Engineer: A tyrosine on a helix sits in the middle of this site, on the HTH HARE-type domain of the probable DNA-directed RNA polymerase subunit delta from Halalkalibacterium halodurans.

The target sequence is LSMVEVAYLVMKETKEPFNYQDLLKKVAELKGMSEEQMLDRIGYLYTDLNIDGRFVTLGDNRWGLRSW

The starting nanobody is DVQLVESGGGLVQPGGSLRLSCAASGFSLSKYITGWFRQAPGKEREFIGAIFYGAGNAYYADSEQGRFTISRDNSKNTLYLQMNSLRPEDTAVYYCAKAKEVDGFFYKSDGYVYWGQGTLVTVSS

Structure prediction before any mutation:
Amino acid sequence: LSMVEVAYLVMKETKEPFNYQDLLKKVAELKGMSEEQMLDRIGYLYTDLNIDGRFVTLGDNRWGLRSW
Amino acid sequence: DVQLVESGGGLVQPGGSLRLSCAASGFSLSKYITGWFRQAPGKEREFIGAIFYGAGNAYYADSEQGRFTISRDNSKNTLYLQMNSLRPEDTAVYYCAKAKEVDGFFYKSDGYVYWGQGTLVTVSS
Repeated sequence: LSMVEVAYLVMKETKEPFNYQDLLKKVAELKGMSEEQMLDRIGYLYTDLNIDGRFVTLGDNRWGLRSW
Repeated sequence: DVQLVESGGGLVQPGGSLRLSCAASGFSLSKYITGWFRQAPGKEREFIGAIFYGAGNAYYADSEQGRFTISRDNSKNTLYLQMNSLRPEDTAVYYCAKAKEVDGFFYKSDGYVYWGQGTLVTVSS
């Protein structure tokens, strides 16, 4: 699974907003990524969240799902 | 002509606060990743955090431990670094920089192509 798909599943399950950095760290944990792997991929998840139509910004540095 | 000009540095007492500014010209802060770094005497440049394009979410180095906040005013094309609970260890020249790519490696100085001249922050009683 891609990082953005894991992010989607995390948010569907928890049903609560995430700060981007917190969301990234949770995704990395669930994918079993090393710290180095996570750091090398930080920008990619942000780009994917912005492009993906399932995600919306909620203000105050938070992300949520459009379906909410 | 891309330019970044830091300001707001100075002498501050331990426990104090300071807000640094980074005036950008030649590009829109809302379309790129812009970061803050610092360099203490005799040390390598250290990543503090970055603010992303679009919605302006920020990512912070774990070492800053929640004391610093990055924000952006798109109408003034200006980036800010709010520093609270300052310690003598925070003494450094602070730099803002424009990342090379909108989705590249922003936590490393090698990911940045344009740098400001820096503003000195001294934390001392």

How do they meet?

Analyst: That tyrosine is target Y46, numbering sequentially along each chain rather than by an antibody scheme. The binder's CDR2 surrounds it with F52, Y53 and N57, while CDR3 lies along target L39 to T47. All structures and outcomes here come from comparing computed interfaces, not from measurement.

Engineer: The first trial is F52V+F106W. Binder F52 rests against target Y20 and Y46, and F106 against target I42 and G43. What happens?

Analyst: The pair is predicted to diminish binding, and no reliable pose emerges. Valine may be too small or tryptophan too bulky, but their effects cannot be separated.

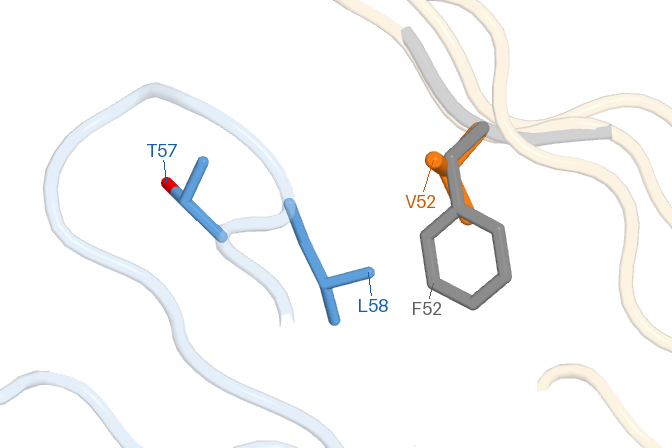
F52V is shown near target T57 and L58, with the old binder laid onto the new pose, the old side chain gray, the new one orange and target residues blue. Only one of the repeated predictions is pictured each time, with dashes for its possible hydrogen bonds; some don't hold up in repeat predictions, and the text doesn't count them.

Engineer: What about A55S+Y59I+F106Y? Binder A55 touches target T57, Y59 lies against target Q21, L24 and I42, and F106 meets target I42 and G43.

Analyst: Predicted affinity falls, and the binder's placement is uncertain. Lost aromatic packing at position 59 is one possible cause, as are the added hydroxyls at 55 and 106.

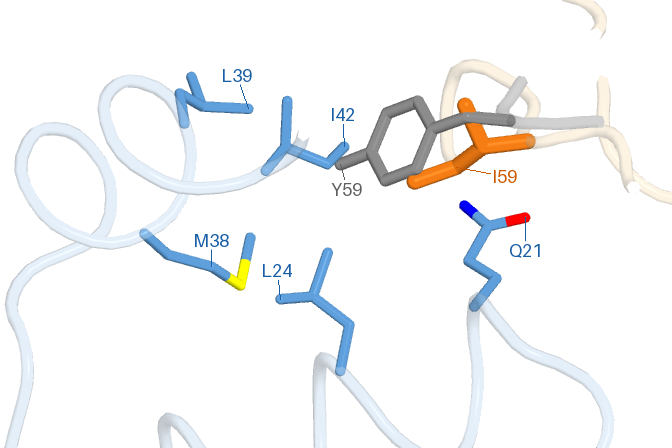
Y59I is shown with target Q21, L24, M38, L39 and I42.

Engineer: D103M+Y107M changes CDR3. D103 contacts target Y44 and T47, while Y107 touches target L39 and hydrogen-bonds to D40.

Analyst: The calculation disfavors it and gives no dependable pose. Methionine cannot replace the tyrosine's hydrogen bond, though either substitution could be responsible.

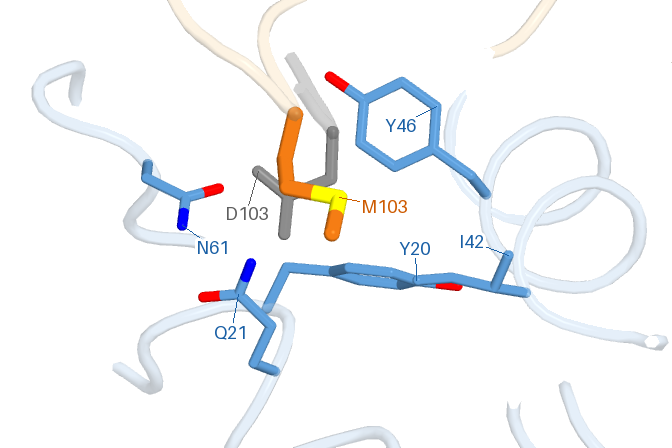
D103M is shown near target Y20, Q21, I42, Y46 and N61, with the old binder laid onto the new pose.

Engineer: And A58H+F105V? The backbone of binder A58 hydrogen-bonds to target N61, and F105 leans on target D40.

Analyst: Predicted binding is about the same, so the start remains the running best. H58 keeps the backbone bond, V105 only grazes D40, and binder N57 gains a hydrogen bond to target Y46. A backbone contact can plausibly tolerate different side chains.

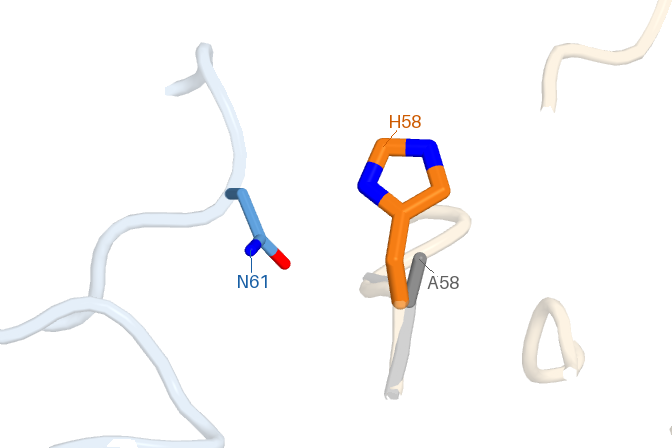
A58H is shown beside target N61.

Engineer: Next is Y53E+G104N. Binder Y53 lies against target Y46, bonds to it through the backbone, and hydrogen-bonds to target T47. G104 just brushes target G43.

Analyst: Predicted affinity drops, with no trustworthy contacts to inspect. Glutamate may be a poor replacement for the ring's packing surface, but the asparagine could contribute too.

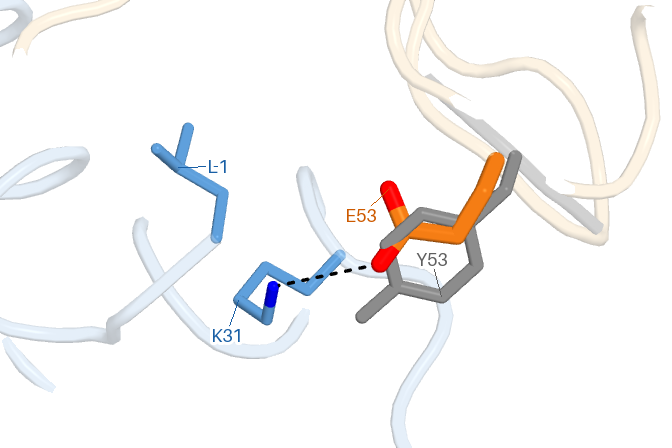
Y53E is shown near target L1 and K31, with the old binder laid onto the new pose.

Engineer: How does Y59V fare alone, replacing the ring that meets target Q21, L24 and I42?

Analyst: It is disfavored by the calculation, and the pose is unresolved. A short, branched side chain probably cannot span that patch, which also fits the earlier trial containing isoleucine here.

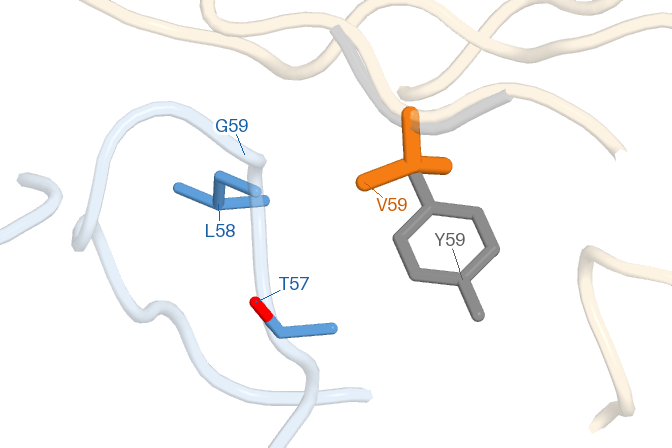
Y59V is shown near target T57, L58 and G59, with the old binder laid onto the new pose.

Engineer: K108N changes a CDR3 residue with no consistent target contact. Does it matter?

Analyst: Predicted affinity is essentially unchanged, and the substitution is not kept. That would suit a residue outside the interface, although the variant's pose is uncertain, so the reading is tentative.

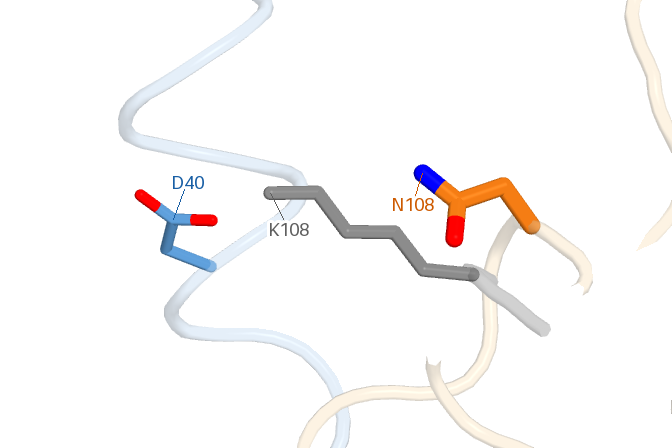
K108N is shown with target D40.

Engineer: Y53P replaces the binder tyrosine that engages target Y46 and T47, this time alone.

Analyst: It is predicted to diminish binding, and no clear arrangement emerges. Proline removes the aromatic ring and constrains the backbone, either of which could disturb the fit against Y46.

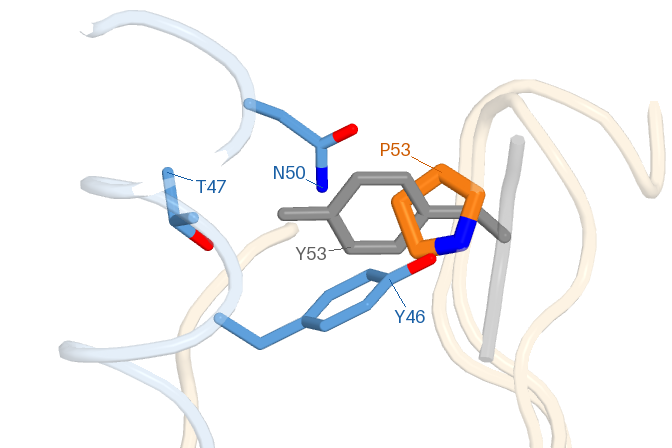
Y53P is shown with target Y46, T47 and N50.

Engineer: What does F105H do, where the binder's phenylalanine rests on target D40?

Analyst: The calculation finds little difference, and it is not carried forward. H105 makes no lasting contact. Binder N57 gains a hydrogen bond to target Y46 and D103 reaches target G43, while F52 loses target Y20. The phenyl ring at 105 seems dispensable.

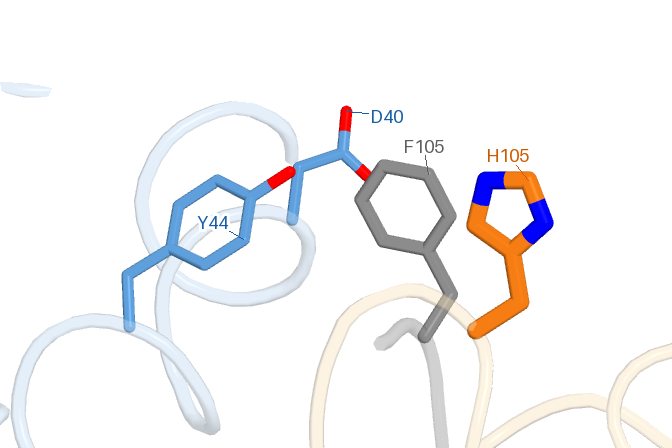
F105H is shown with target D40 and Y44.

Engineer: And F52D, at the binder ring that touches target Y20 and Y46?

Analyst: Predicted affinity falls, and the binder has no convincing placement. Along with the trial containing valine here, this suggests that the target tyrosines prefer a large nonpolar partner.

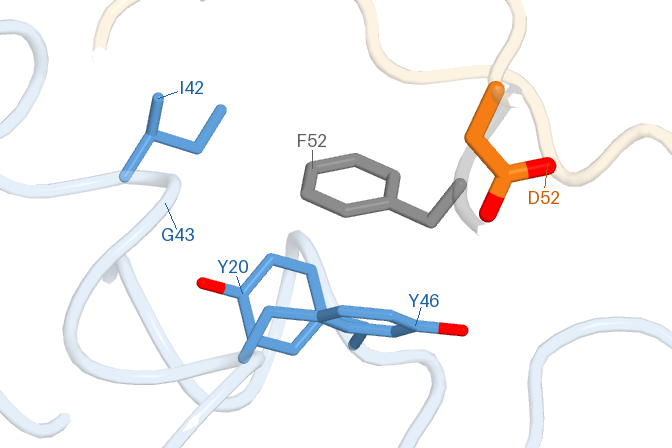
F52D is shown with target Y20, I42, G43 and Y46.

Engineer: Now A58T+F105P+F106L, still from the starting design. Binder A58 has its backbone bond to target N61, F105 touches target D40, and F106 covers target I42 and G43.

Analyst: This is predicted to boost binding greatly and becomes the running best. T58 keeps the backbone bond and adds another hydrogen bond to N61. P105 has no stable contact, L106 rests on I42, and binder F52 now reaches G43. Leucine may make room for F52, and proline may steady the loop, but no substitution can take the credit alone.

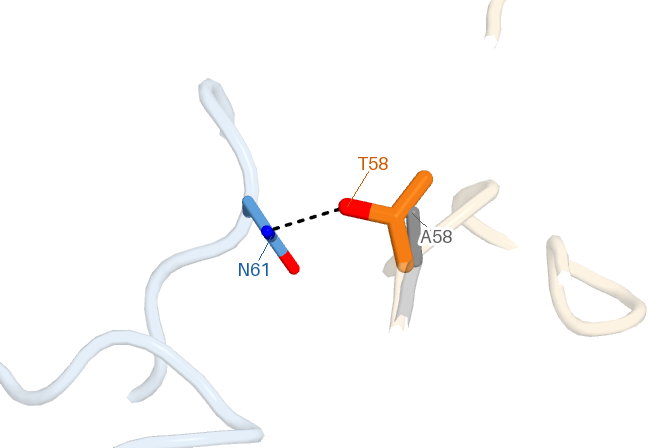
A58T is shown beside target N61.

Engineer: On that design, G104K replaces a glycine that skims target D40.

Analyst: The calculation disfavors it. The lysine finds no steady partner despite the nearby aspartate, and binder F52 loses a contact with target I42. Perhaps a long side chain shifts the loop.

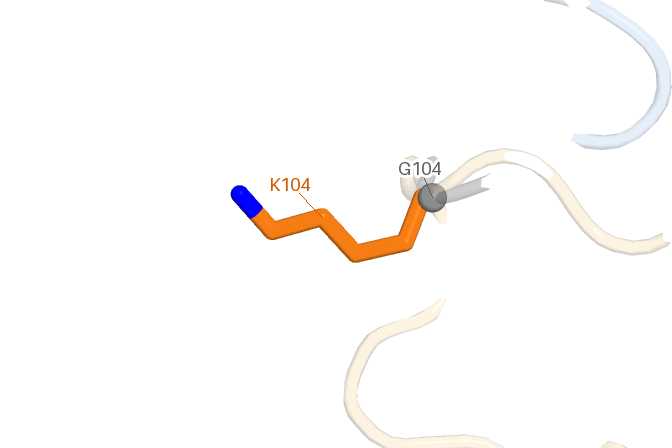
G104K is shown with no target residue close enough to draw.

Engineer: What about T58S? The threonine bonds to target N61 through both backbone and side chain.

Analyst: Predicted binding holds level, and T58 stays. Serine retains only the backbone bond, which suggests that the side-chain bond contributes little.

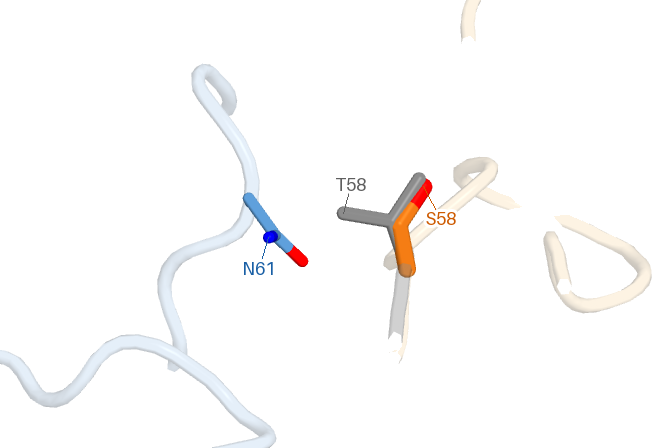
T58S is shown beside target N61.

Engineer: D103F changes the binder aspartate that now lies against target Y44.

Analyst: Predicted affinity falls sharply, leaving no reliable pose to explain why. A bulky hydrophobic residue may not fit here, in keeping with the earlier trial containing methionine.

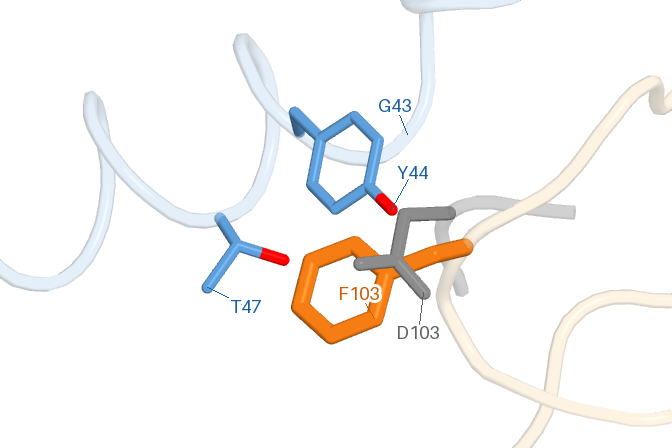
D103F is shown with target G43, Y44 and T47.

Engineer: Next is G54N+N57S in CDR2. G54 lightly touches target Y46. Binder N57 contacts target Y20, Y46 and N61 and hydrogen-bonds to W63.

Analyst: The pair is favored by the calculation and joins the running best. N54 forms a hydrogen bond to target N50. S57 gives up the N61 contact but keeps both tyrosines and the bond to W63. The new polar contact may help, as may a smaller residue among those rings.

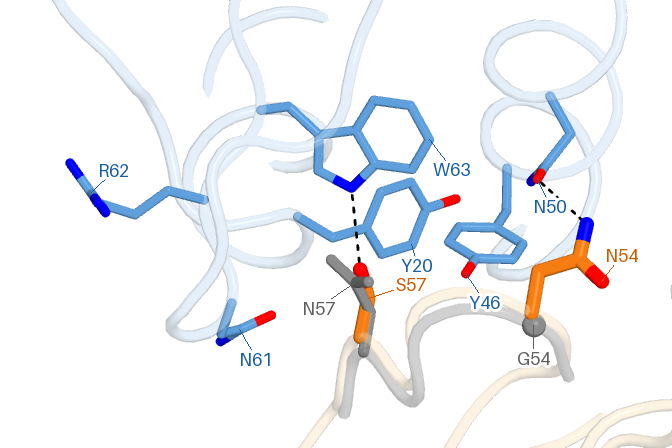
N57S and G54N are shown with target Y20, Y46, N50, N61 and W63.

Engineer: How about V102A, where the CDR3 valine sits against target G43?

Analyst: Predicted affinity rises slightly, so A102 is carried forward. It only grazes target G43 and T47, and binder T58 loses its backbone bond to target N61. These contacts do not explain the gain.

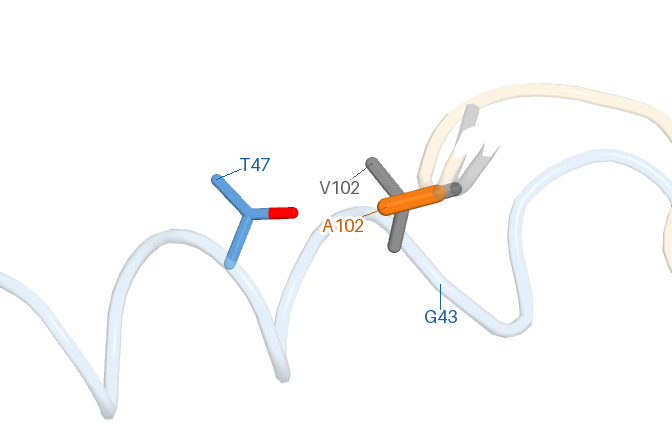
V102A is shown with target G43 and T47.

Engineer: D103G+G104S changes its neighbors. D103 touches target Y44, and G104 brushes target D40.

Analyst: The prediction hardly moves, and the running best stands. G103 has only glancing contact with D40 and Y44, as does S104 with D40. The aspartate's charge appears unnecessary, so bulk is the likelier trouble with phenylalanine at 103.

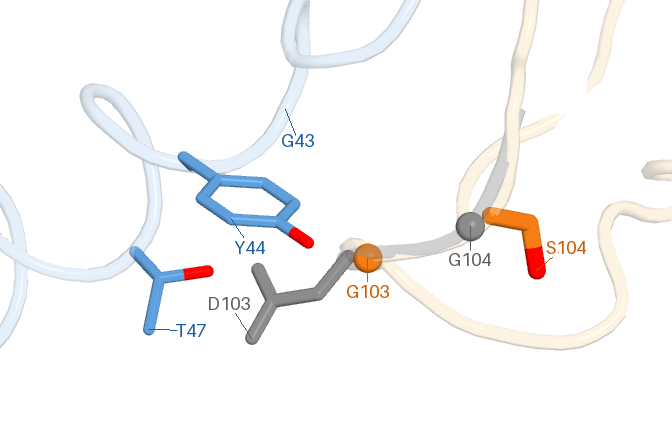
D103G and G104S are shown with target G43, Y44 and T47.

Engineer: And G56D+S57N+A102V? Binder G56 skims target Y46, S57 contacts target Y20 and Y46 and bonds to W63, and A102 grazes target G43 and T47.

Analyst: Together they are predicted to diminish binding greatly. D56 scarcely reaches target N61. Binder N57 keeps the serine's contacts, adding packing against N61 and a hydrogen bond to Y46. V102 regains G43, while binder F52 loses it. Replacing glycine may strain the CDR2 turn, but the other substitutions undo accepted changes, so the cause is unresolved.

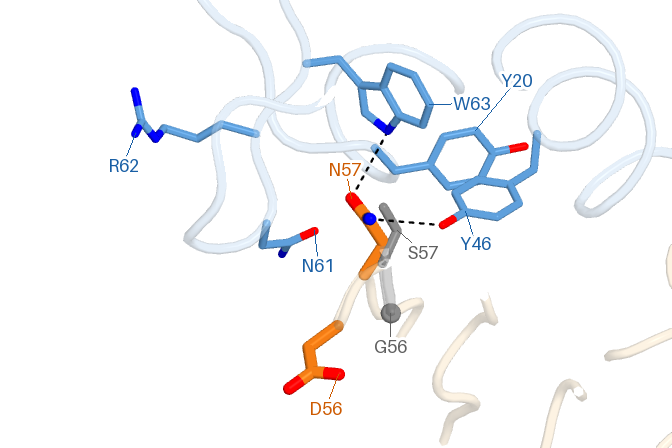
S57N and G56D are shown with target Y20, Y46, N61, R62 and W63.

Engineer: Which design comes out best overall?

Analyst: The one carrying G54N+N57S+A58T+V102A+F105P+F106L. Its predicted binding is far better than that of the start, and its interface is modelled with confidence.

Its sequence is DVQLVESGGGLVQPGGSLRLSCAASGFSLSKYITGWFRQAPGKEREFIGAIFYNAGSTYYADSEQGRFTISRDNSKNTLYLQMNSLRPEDTAVYYCAKAKEADGPLYKSDGYVYWGQGTLVTVSS

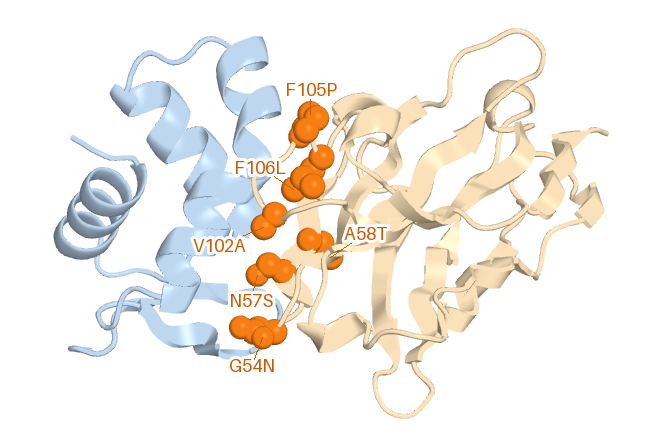
The whole final complex is shown with the target pale blue, the binder pale orange and side chains that differ from the start as orange spheres.

Engineer: What does this target want from a binder?

Analyst: The predictions favor an aromatic core in CDR2: F52 against target Y20, G43 and Y46, Y53 against target Y46 and N50, and Y59 across target Q21, L24, L39 and I42. Compact polar residues surround it, with binder N54, S57 and T58 hydrogen-bonding to target N50, W63 and N61 respectively. Framework Y60 and D62 add a backbone bond to target Q21 and a salt bridge to target K25, though no trial tests them.

In CDR3, the favored design has leucine at 106 against target I42, and tyrosine at 107 against target L39, D40 and I42, although neither position is tested alone. Alanine has a slight edge over valine at 102, and position 105 needs no steady target contact.

The predictions argue against giving up the rings at binder positions 52, 53 and 59, placing large side chains at 103 or 104, and, less certainly, replacing the glycine at 56.